Interviewer: The target is a YHS domain-containing protein from Armatimonadota, possibly a single domain of it: MQLADYTNDKGEIVCPVMGTIIKDKSKAVGTYDFEGKRYYFCCGGCPELFEADPAKYSDGKALEPETKTDEHDH

The starting design is a 78-residue minibinder: SMMIKAILDRIYDYVIRLAKIDPDRAIDIAIRTARRARRENEDEDDEEIKRIIADFHRNAVREILRIKKELEARKQNN

Modelled complex:
Amino acid sequence: MQLADYTNDKGEIVCPVMGTIIKDKSKAVGTYDFEGKRYYFCCGGCPELFEADPAKYSDGKALEPETKTDEHDH
Amino acid sequence: SMMIKAILDRIYDYVIRLAKIDPDRAIDIAIRTARRARRENEDEDDEEIKRIIADFHRNAVREILRIKKELEARKQNN
Repeated sequence: MQLADYTNDKGEIVCPVMGTIIKDKSKAVGTYDFEGKRYYFCCGGCPELFEADPAKYSDGKALEPETKTDEHDH
Repeated sequence: SMMIKAILDRIYDYVIRLAKIDPDRAIDIAIRTARRARRENEDEDDEEIKRIIADFHRNAVREILRIKKELEARKQNN
């Protein structure tokens, strides 16, 4: 049984660390399987970050803007 | 372009120095820097810009993680 690919809400494969859309799986720099999903990475450094702390990046929260950091006084 | 490389080189120096004190914060800054740079240049068909950003991210993350592991190892061995 094949693992489901980790994707954004639009069904696009994205790097869980950088949020970059990976249009071509063969150009991903690596993969990592975690809790039933396969994660693809856009560039070097991302696999190492994910491997060091998968829970930090696996649910997509690391890709969300910080509420405080995205609130510029308009 | 030469401007984005100069900016990223300065941020690299900063995050490496910060990593010696607070490696988790240095990681977050490196990631957010690379994400913003990529987002601001996402319509660029310039492979050099893409490579500069990827090199910054890869190099910063790997060195910060090395520093973090070294700091953790010293705490466990002492």

Where do they meet?

Designer: Binder helices 2 and 3 cover a largely nonpolar target patch that includes Val17, Met18, Leu49 and the stretch from Cys43 to Cys46. The target's Glu48, Lys56 and Glu66 form salt bridges with the binder. All structures and binding effects here are computed, not measured. Each candidate is compared with the baseline, the best design so far, and only improvements carry forward.

Interviewer: Should L65Y go into the affinity-maturation round?

Designer: Leu65, on binder helix 3, rests against target Glu48 and Leu49. No, tyrosine is predicted to undermine binding severely. No reliable bound arrangement emerges, so I can only infer that the ring is too bulky here.

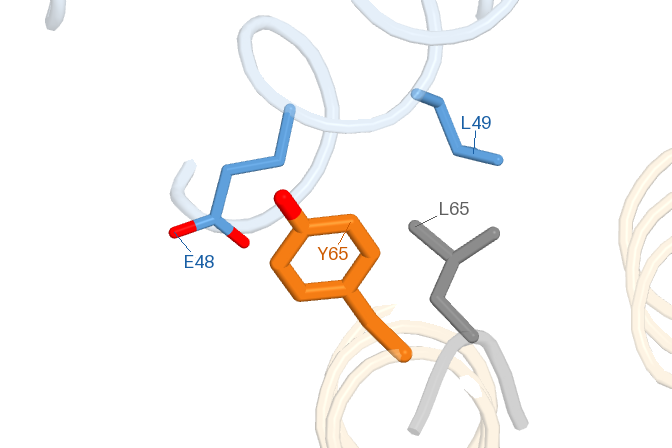
L65Y beside target Glu48 and Leu49, with the old side chain gray, the new one orange and target residues blue. Here and below, any dashes link polar atoms that lie close in one sampled model; the text follows the consensus of the predictions, so the two can differ.

Interviewer: How would R32L with R58H change engagement?

Designer: Binder Arg32, on helix 2, forms a salt bridge with target Glu66, while Arg58, on helix 3, meets target Gly44. Predicted engagement is about unchanged. His58 keeps its contact, Leu32 has no lasting partner, and binder Arg62 loses its bridge to target Glu48. Those charge pairs may contribute little.

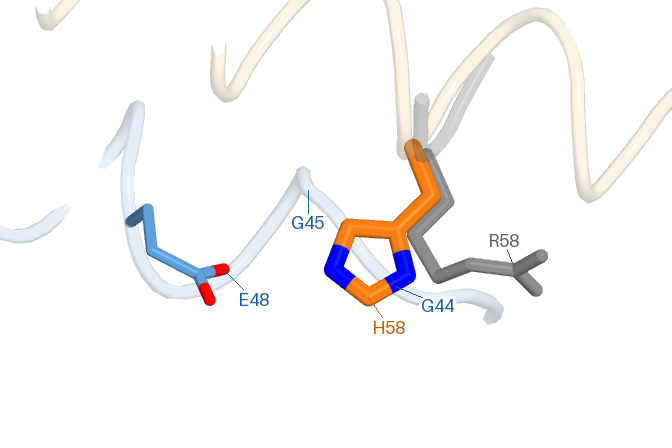
R58H with target Gly44, Gly45 and Glu48.

Interviewer: What is the expected affinity change for R38A?

Designer: Arg38, on binder helix 2, lies against target Met18 and hydrogen-bonds to target Thr20. A decrease is expected. Alanine holds neither contact, probably because it is too short, and nothing compensates.

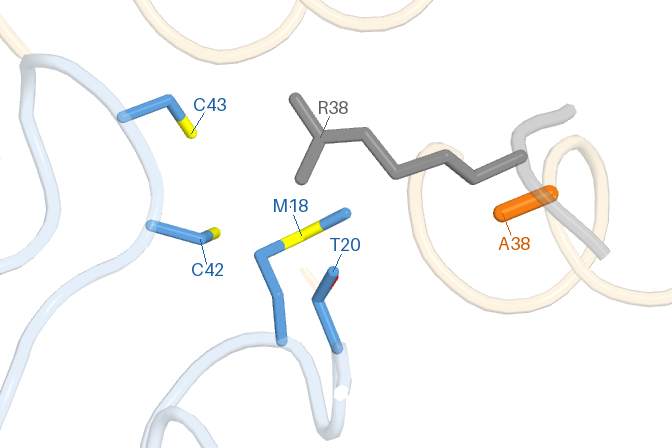
R38A with target Met18, Thr20, Cys42 and Cys43.

Interviewer: Categorise L65P, which replaces the leucine against target Glu48 and Leu49.

Designer: Strongly affinity-reducing, by prediction, with no dependable placement of the binder. Proline lacks the backbone hydrogen that helices use for bonding, so it probably distorts helix 3 as well as removing leucine's packing.

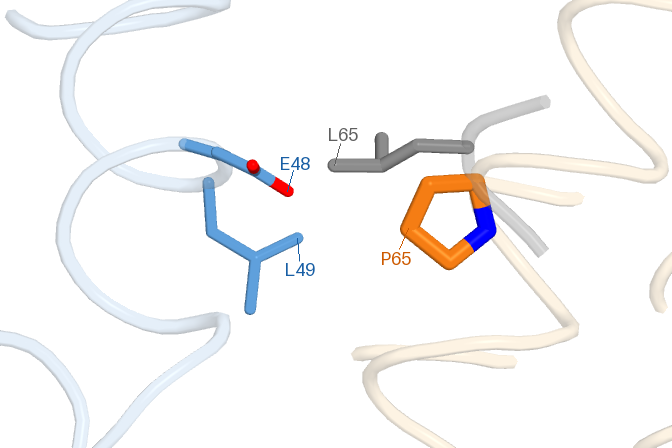
L65P with target Glu48 and Leu49.

Interviewer: Up, down, or flat: binding after I31T and R74A?

Designer: Binder Ile31, on helix 2, contacts target Val17, Leu49 and Tyr57; Arg74, on helix 3, has no stable partner. Flat, as modelled. Thr31 only grazes the patch, and Ala74 stays uninvolved. Binder His57 gains a hydrogen bond to the backbone of target Gly45, which may offset lost packing.

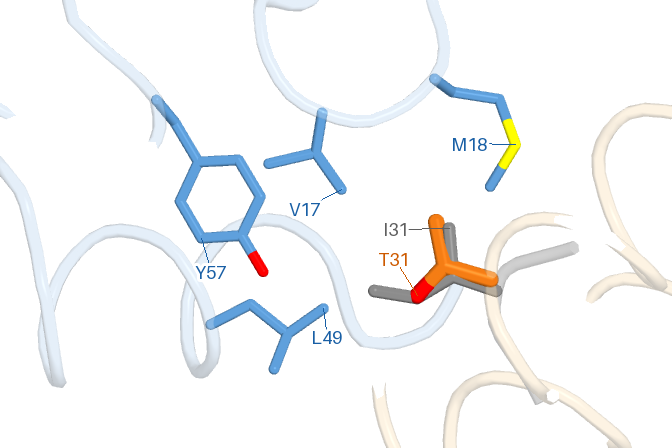
I31T with target Val17, Met18, Leu49 and Tyr57.

Interviewer: Is H57F an upgrade or a downgrade?

Designer: His57, on binder helix 3, touches target Met18, Cys43 and Cys46. A predicted upgrade, and it becomes the baseline. Phe57 keeps those neighbours and adds target Gly45 and Leu49, so a nonpolar ring seems better suited to this greasy surface. Binder Arg35 gains a hydrogen bond to the Met18 backbone, while binder Arg38 loses its hold on Met18 and Thr20.

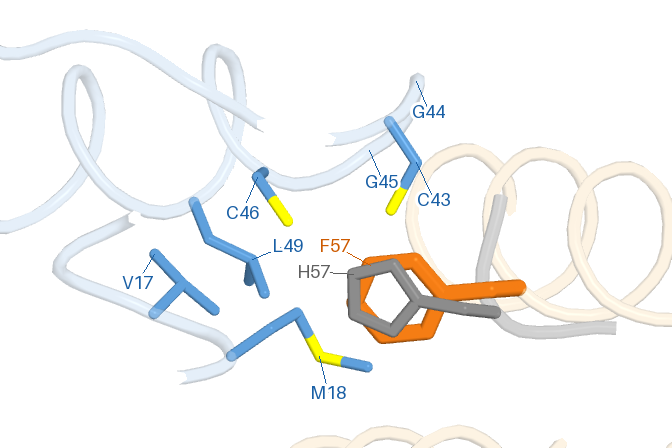
H57F with target residues including Met18, Cys43, Gly45, Cys46 and Leu49.

Interviewer: Does I49A belong in affinity maturation?

Designer: Ile49, on binder helix 3, makes no sustained target contact. It is optional, since predicted binding is essentially unaffected. Alanine also stays off the interface, and the baseline keeps isoleucine.

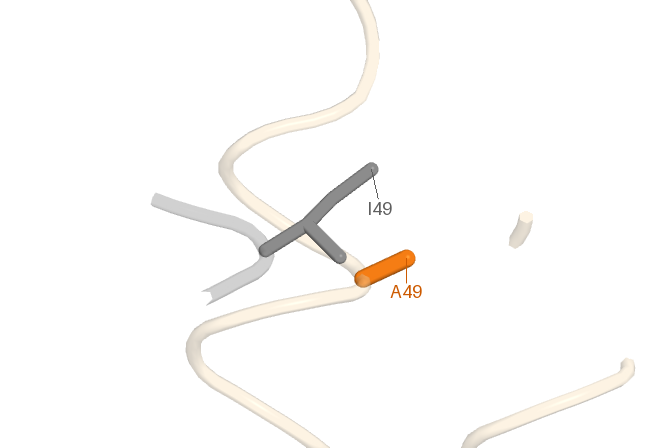
I49A, with no target residue near enough to draw.

Interviewer: How would A34K with R38D change engagement?

Designer: Both sit on binder helix 2. Ala34 now only brushes target Met18, and Arg38 skims target Met18, Cys42 and Cys43. The pair strengthens predicted engagement, and both substitutions join the baseline. Lys34 lies against Met18 and Cys43, plausibly using the hydrocarbon part of its side chain, while Asp38 has no lasting contact. Binder Ile31 also reaches target Met18, and binder Leu65 reaches target Ala52. This candidate alone cannot divide the credit.

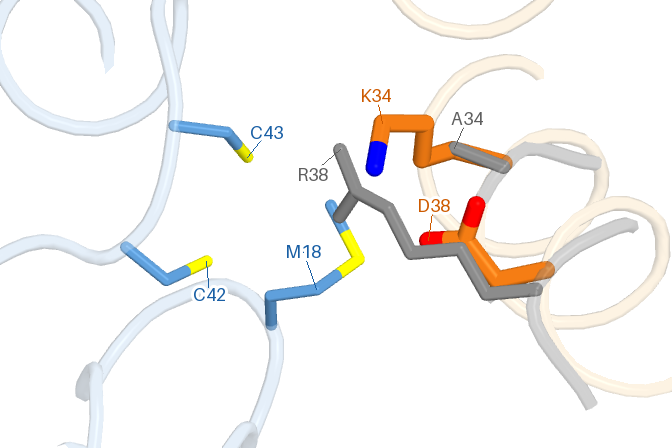
A34K and R38D with target Met18, Cys42 and Cys43.

Interviewer: What affinity change is expected from I27V?

Designer: Ile27, on binder helix 2, leans on target Leu49. None to speak of is predicted. Valine keeps that contact, suggesting that a slightly smaller branched hydrophobe is enough.

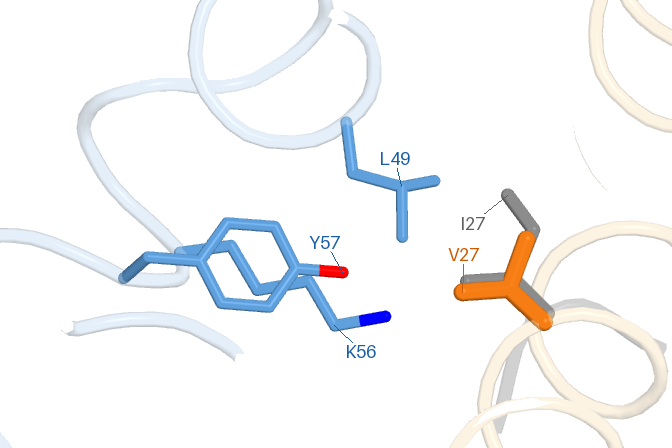
I27V with target Leu49, Lys56 and Tyr57.

Interviewer: How would you categorise D28Q with R58H?

Designer: Binder Asp28, on helix 2, pairs with target Lys56, and Arg58 meets target Gly44. The candidate is computed to be affinity-neutral. Gln28 hardly reaches Lys56, while His58 keeps Gly44 and hydrogen-bonds to target Glu48. Either the salt bridge matters little or the new bond compensates.

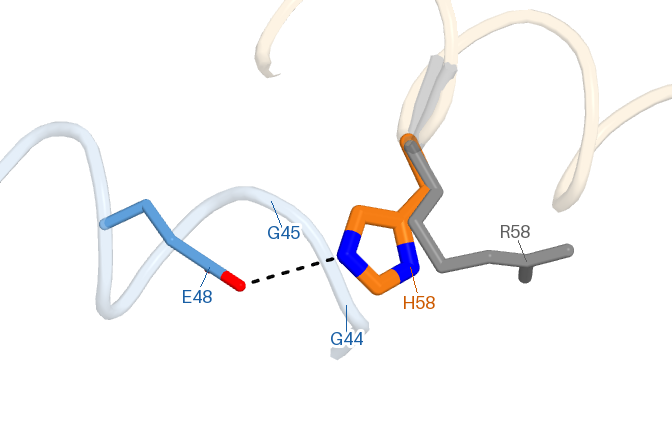
R58H with target Gly44, Gly45 and Glu48.

Interviewer: Is binding up, down, or flat after Q76K?

Designer: Gln76, near the end of binder helix 3, has no regular target partner. The prediction is flat. Lysine finds none either, so its charge is probably too remote to matter.

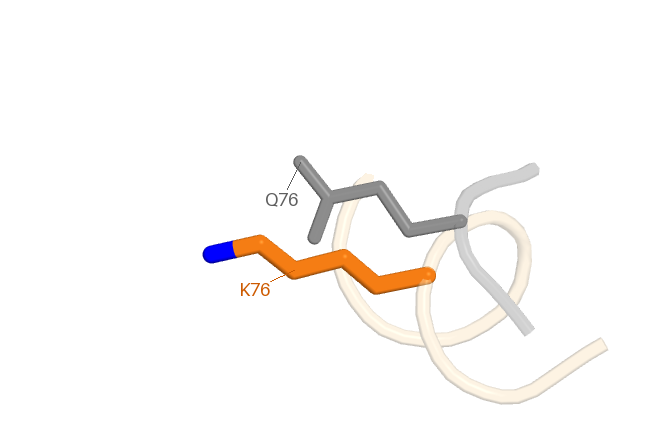
Q76K, with no target residue near enough to draw.

Interviewer: Upgrade or downgrade: E48D with R58K?

Designer: The binder's own Glu48, on helix 3, is off the interface, and Arg58 touches target Gly44. Neither; it is a sideways move in predicted binding. Asp48 stays uninvolved and Lys58 still meets Gly44, so both charges and contacts are preserved.

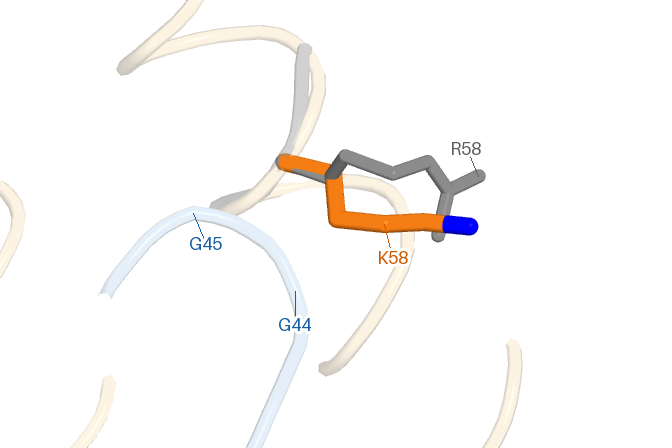
R58K with target Gly44 and Gly45.

Interviewer: Should K34R with F57I go into affinity maturation?

Designer: Binder Lys34 and Phe57 both contact target Met18 and Cys43, and the ring also covers target Gly45 and Cys46. No, predicted binding falls sharply. Each new residue retains only Met18, and binder Leu65 loses target Ala52. Isoleucine probably cannot cover what a flat ring does, and arginine may fit less well than lysine, but their effects are not separated.

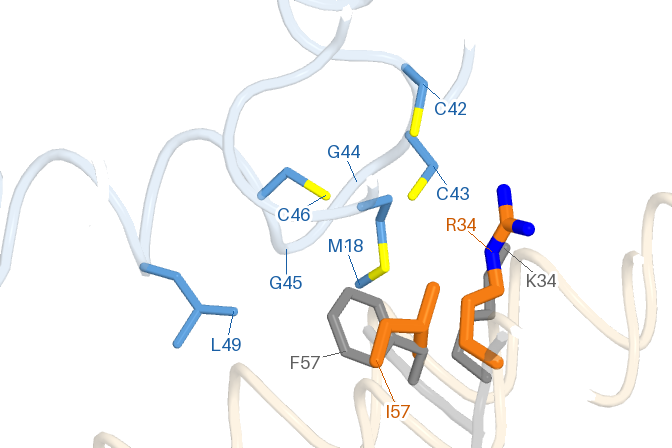
F57I and K34R with target residues including Met18, Cys43, Gly45 and Cys46.

Interviewer: What would L65T do to engagement?

Designer: Binder Leu65 currently sits against target Glu48, Leu49 and Ala52. Threonine weakens modelled engagement. It only skims the first two and misses Ala52, so it appears too short and polar for this spot.

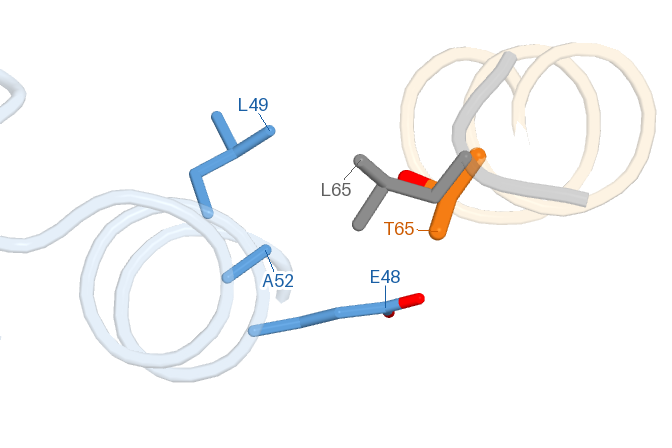
L65T with target Glu48, Leu49 and Ala52.

Interviewer: What is the expected affinity change for M3S with R58E?

Designer: Binder Met3 lies in a loop with no persistent target contact, and Arg58 meets target Gly44. An increase is expected, and both substitutions enter the baseline. Ser3 remains uninvolved, Glu58 still touches Gly44, and binder Phe57 loses target Cys43. These contacts do not explain the gain, and neither substitution can be credited alone.

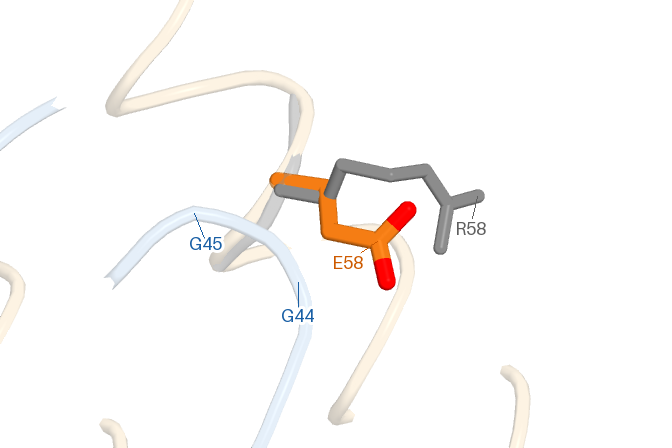
R58E with target Gly44 and Gly45.

Interviewer: Categorise K34Y, at the lysine lying against target Met18 and Cys43.

Designer: Affinity-reducing, in the prediction. Tyrosine touches the same pair, but binder Arg35 loses its hydrogen bond to the Met18 backbone. The rigid ring may disturb a local fit that flexible lysine allows.

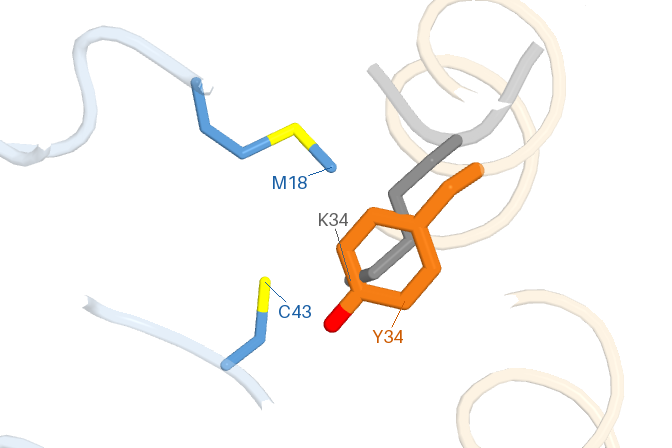
K34Y with target Met18 and Cys43.

Interviewer: K34A replaces that same lysine beside target Met18 and Cys43. Up, down, or flat?

Designer: Predicted binding is far down. Alanine keeps Met18 but misses Cys43. Binder Ile31, Arg35 and Leu65 each lose a contact too, although binder Arg32 and Phe57 gain some packing. With Asp38 still present, this isolates the lysine and suggests that its reach matters to the surrounding interface.

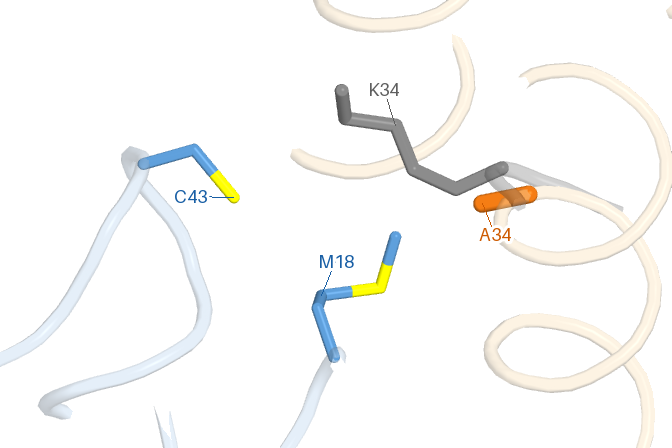
K34A with target Met18 and Cys43.

Interviewer: Is F57M with K68E an upgrade or a downgrade?

Designer: Binder Phe57 now spans target Met18, Gly44, Gly45, Cys46 and Leu49; Lys68, also on helix 3, just brushes target Asp53. A large predicted downgrade. Met57 makes only glancing contacts, Glu68 makes no stable one, and binder Asp28 loses its bridge to target Lys56. Losing the ring is a plausible cause, though Glu68 might also repel Asp53.

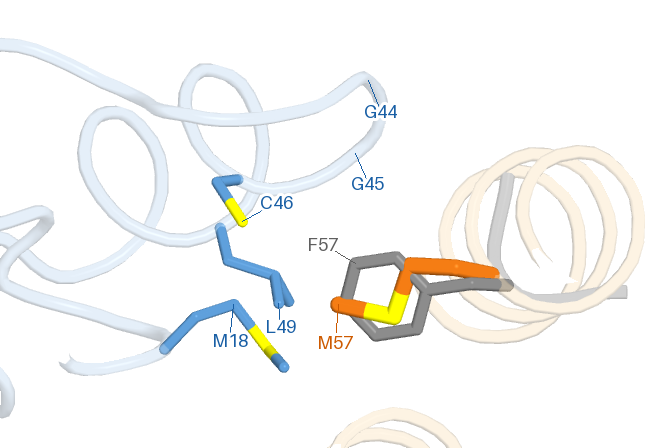
F57M with target Met18, Gly44, Gly45, Cys46 and Leu49.

Interviewer: Would you take I27H into affinity maturation?

Designer: Binder Ile27 rests on target Leu49. No, histidine is predicted to undermine binding badly. It still touches Leu49, but binder Leu65 loses both that residue and target Ala52. Since valine is tolerated, the polar ring probably fits poorly and shifts how helix 3 sits.

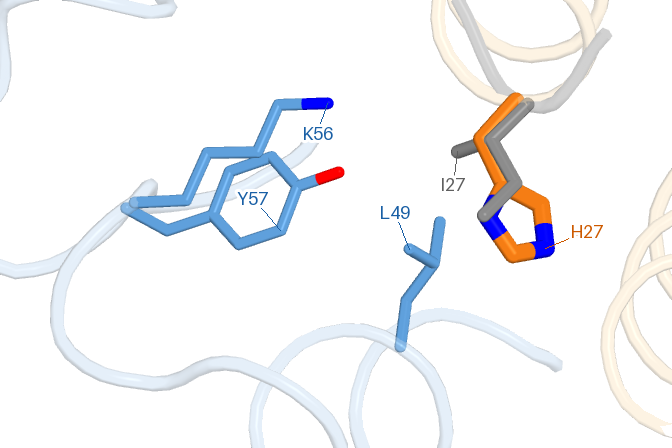
I27H with target Leu49, Lys56 and Tyr57.

Interviewer: Which design comes out best overall?

Designer: The one carrying M3S, A34K, R38D, H57F and R58E. It is predicted to bind far better than the starting design, with a confidently modelled interface. Its sequence is: SMSIKAILDRIYDYVIRLAKIDPDRAIDIAIRTKRRADRENEDEDDEEIKRIIADFFENAVREILRIKKELEARKQNN

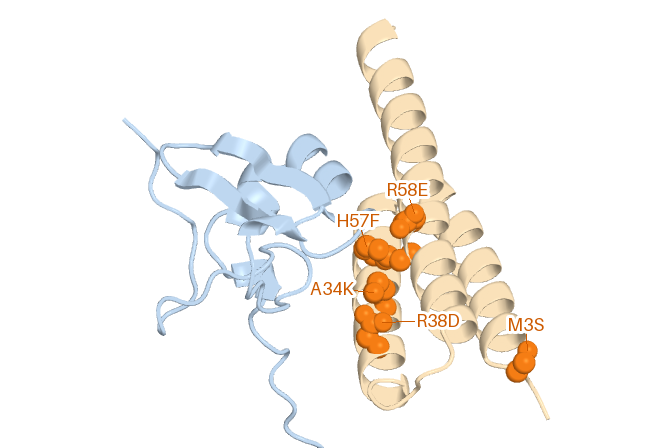
The whole final complex, with the target pale blue, the binder pale orange and side chains that differ from the start as orange spheres.

Interviewer: What does this target want from a binder?

Designer: The predictions favor close nonpolar packing around target Met18 and Leu49. On binder helix 3, that means phenylalanine at 57 over the target's glycines and Cys46, Val61 alongside it, and leucine at 65. On helix 2, they favor a branched hydrophobe at 27 and lysine at 34, long enough to reach target Cys43. Binder Ile31 adds packing, though threonine appears tolerable, and binder Arg35 hydrogen-bonds to the backbone of target Val17 and Met18.

The salt bridges from binder positions 28 and 32 look more negotiable. Position 58 accepts several side chains, with glutamate favored in combination with Ser3. Arg38 helps in the starting design but is replaceable alongside Phe57 and Lys34.

The predictions argue against tyrosine, proline or threonine at 65, histidine at 27, and alanine or tyrosine at 34. They also favor keeping the ring at 57, since both candidates that remove it fare far worse, although each carries a second substitution.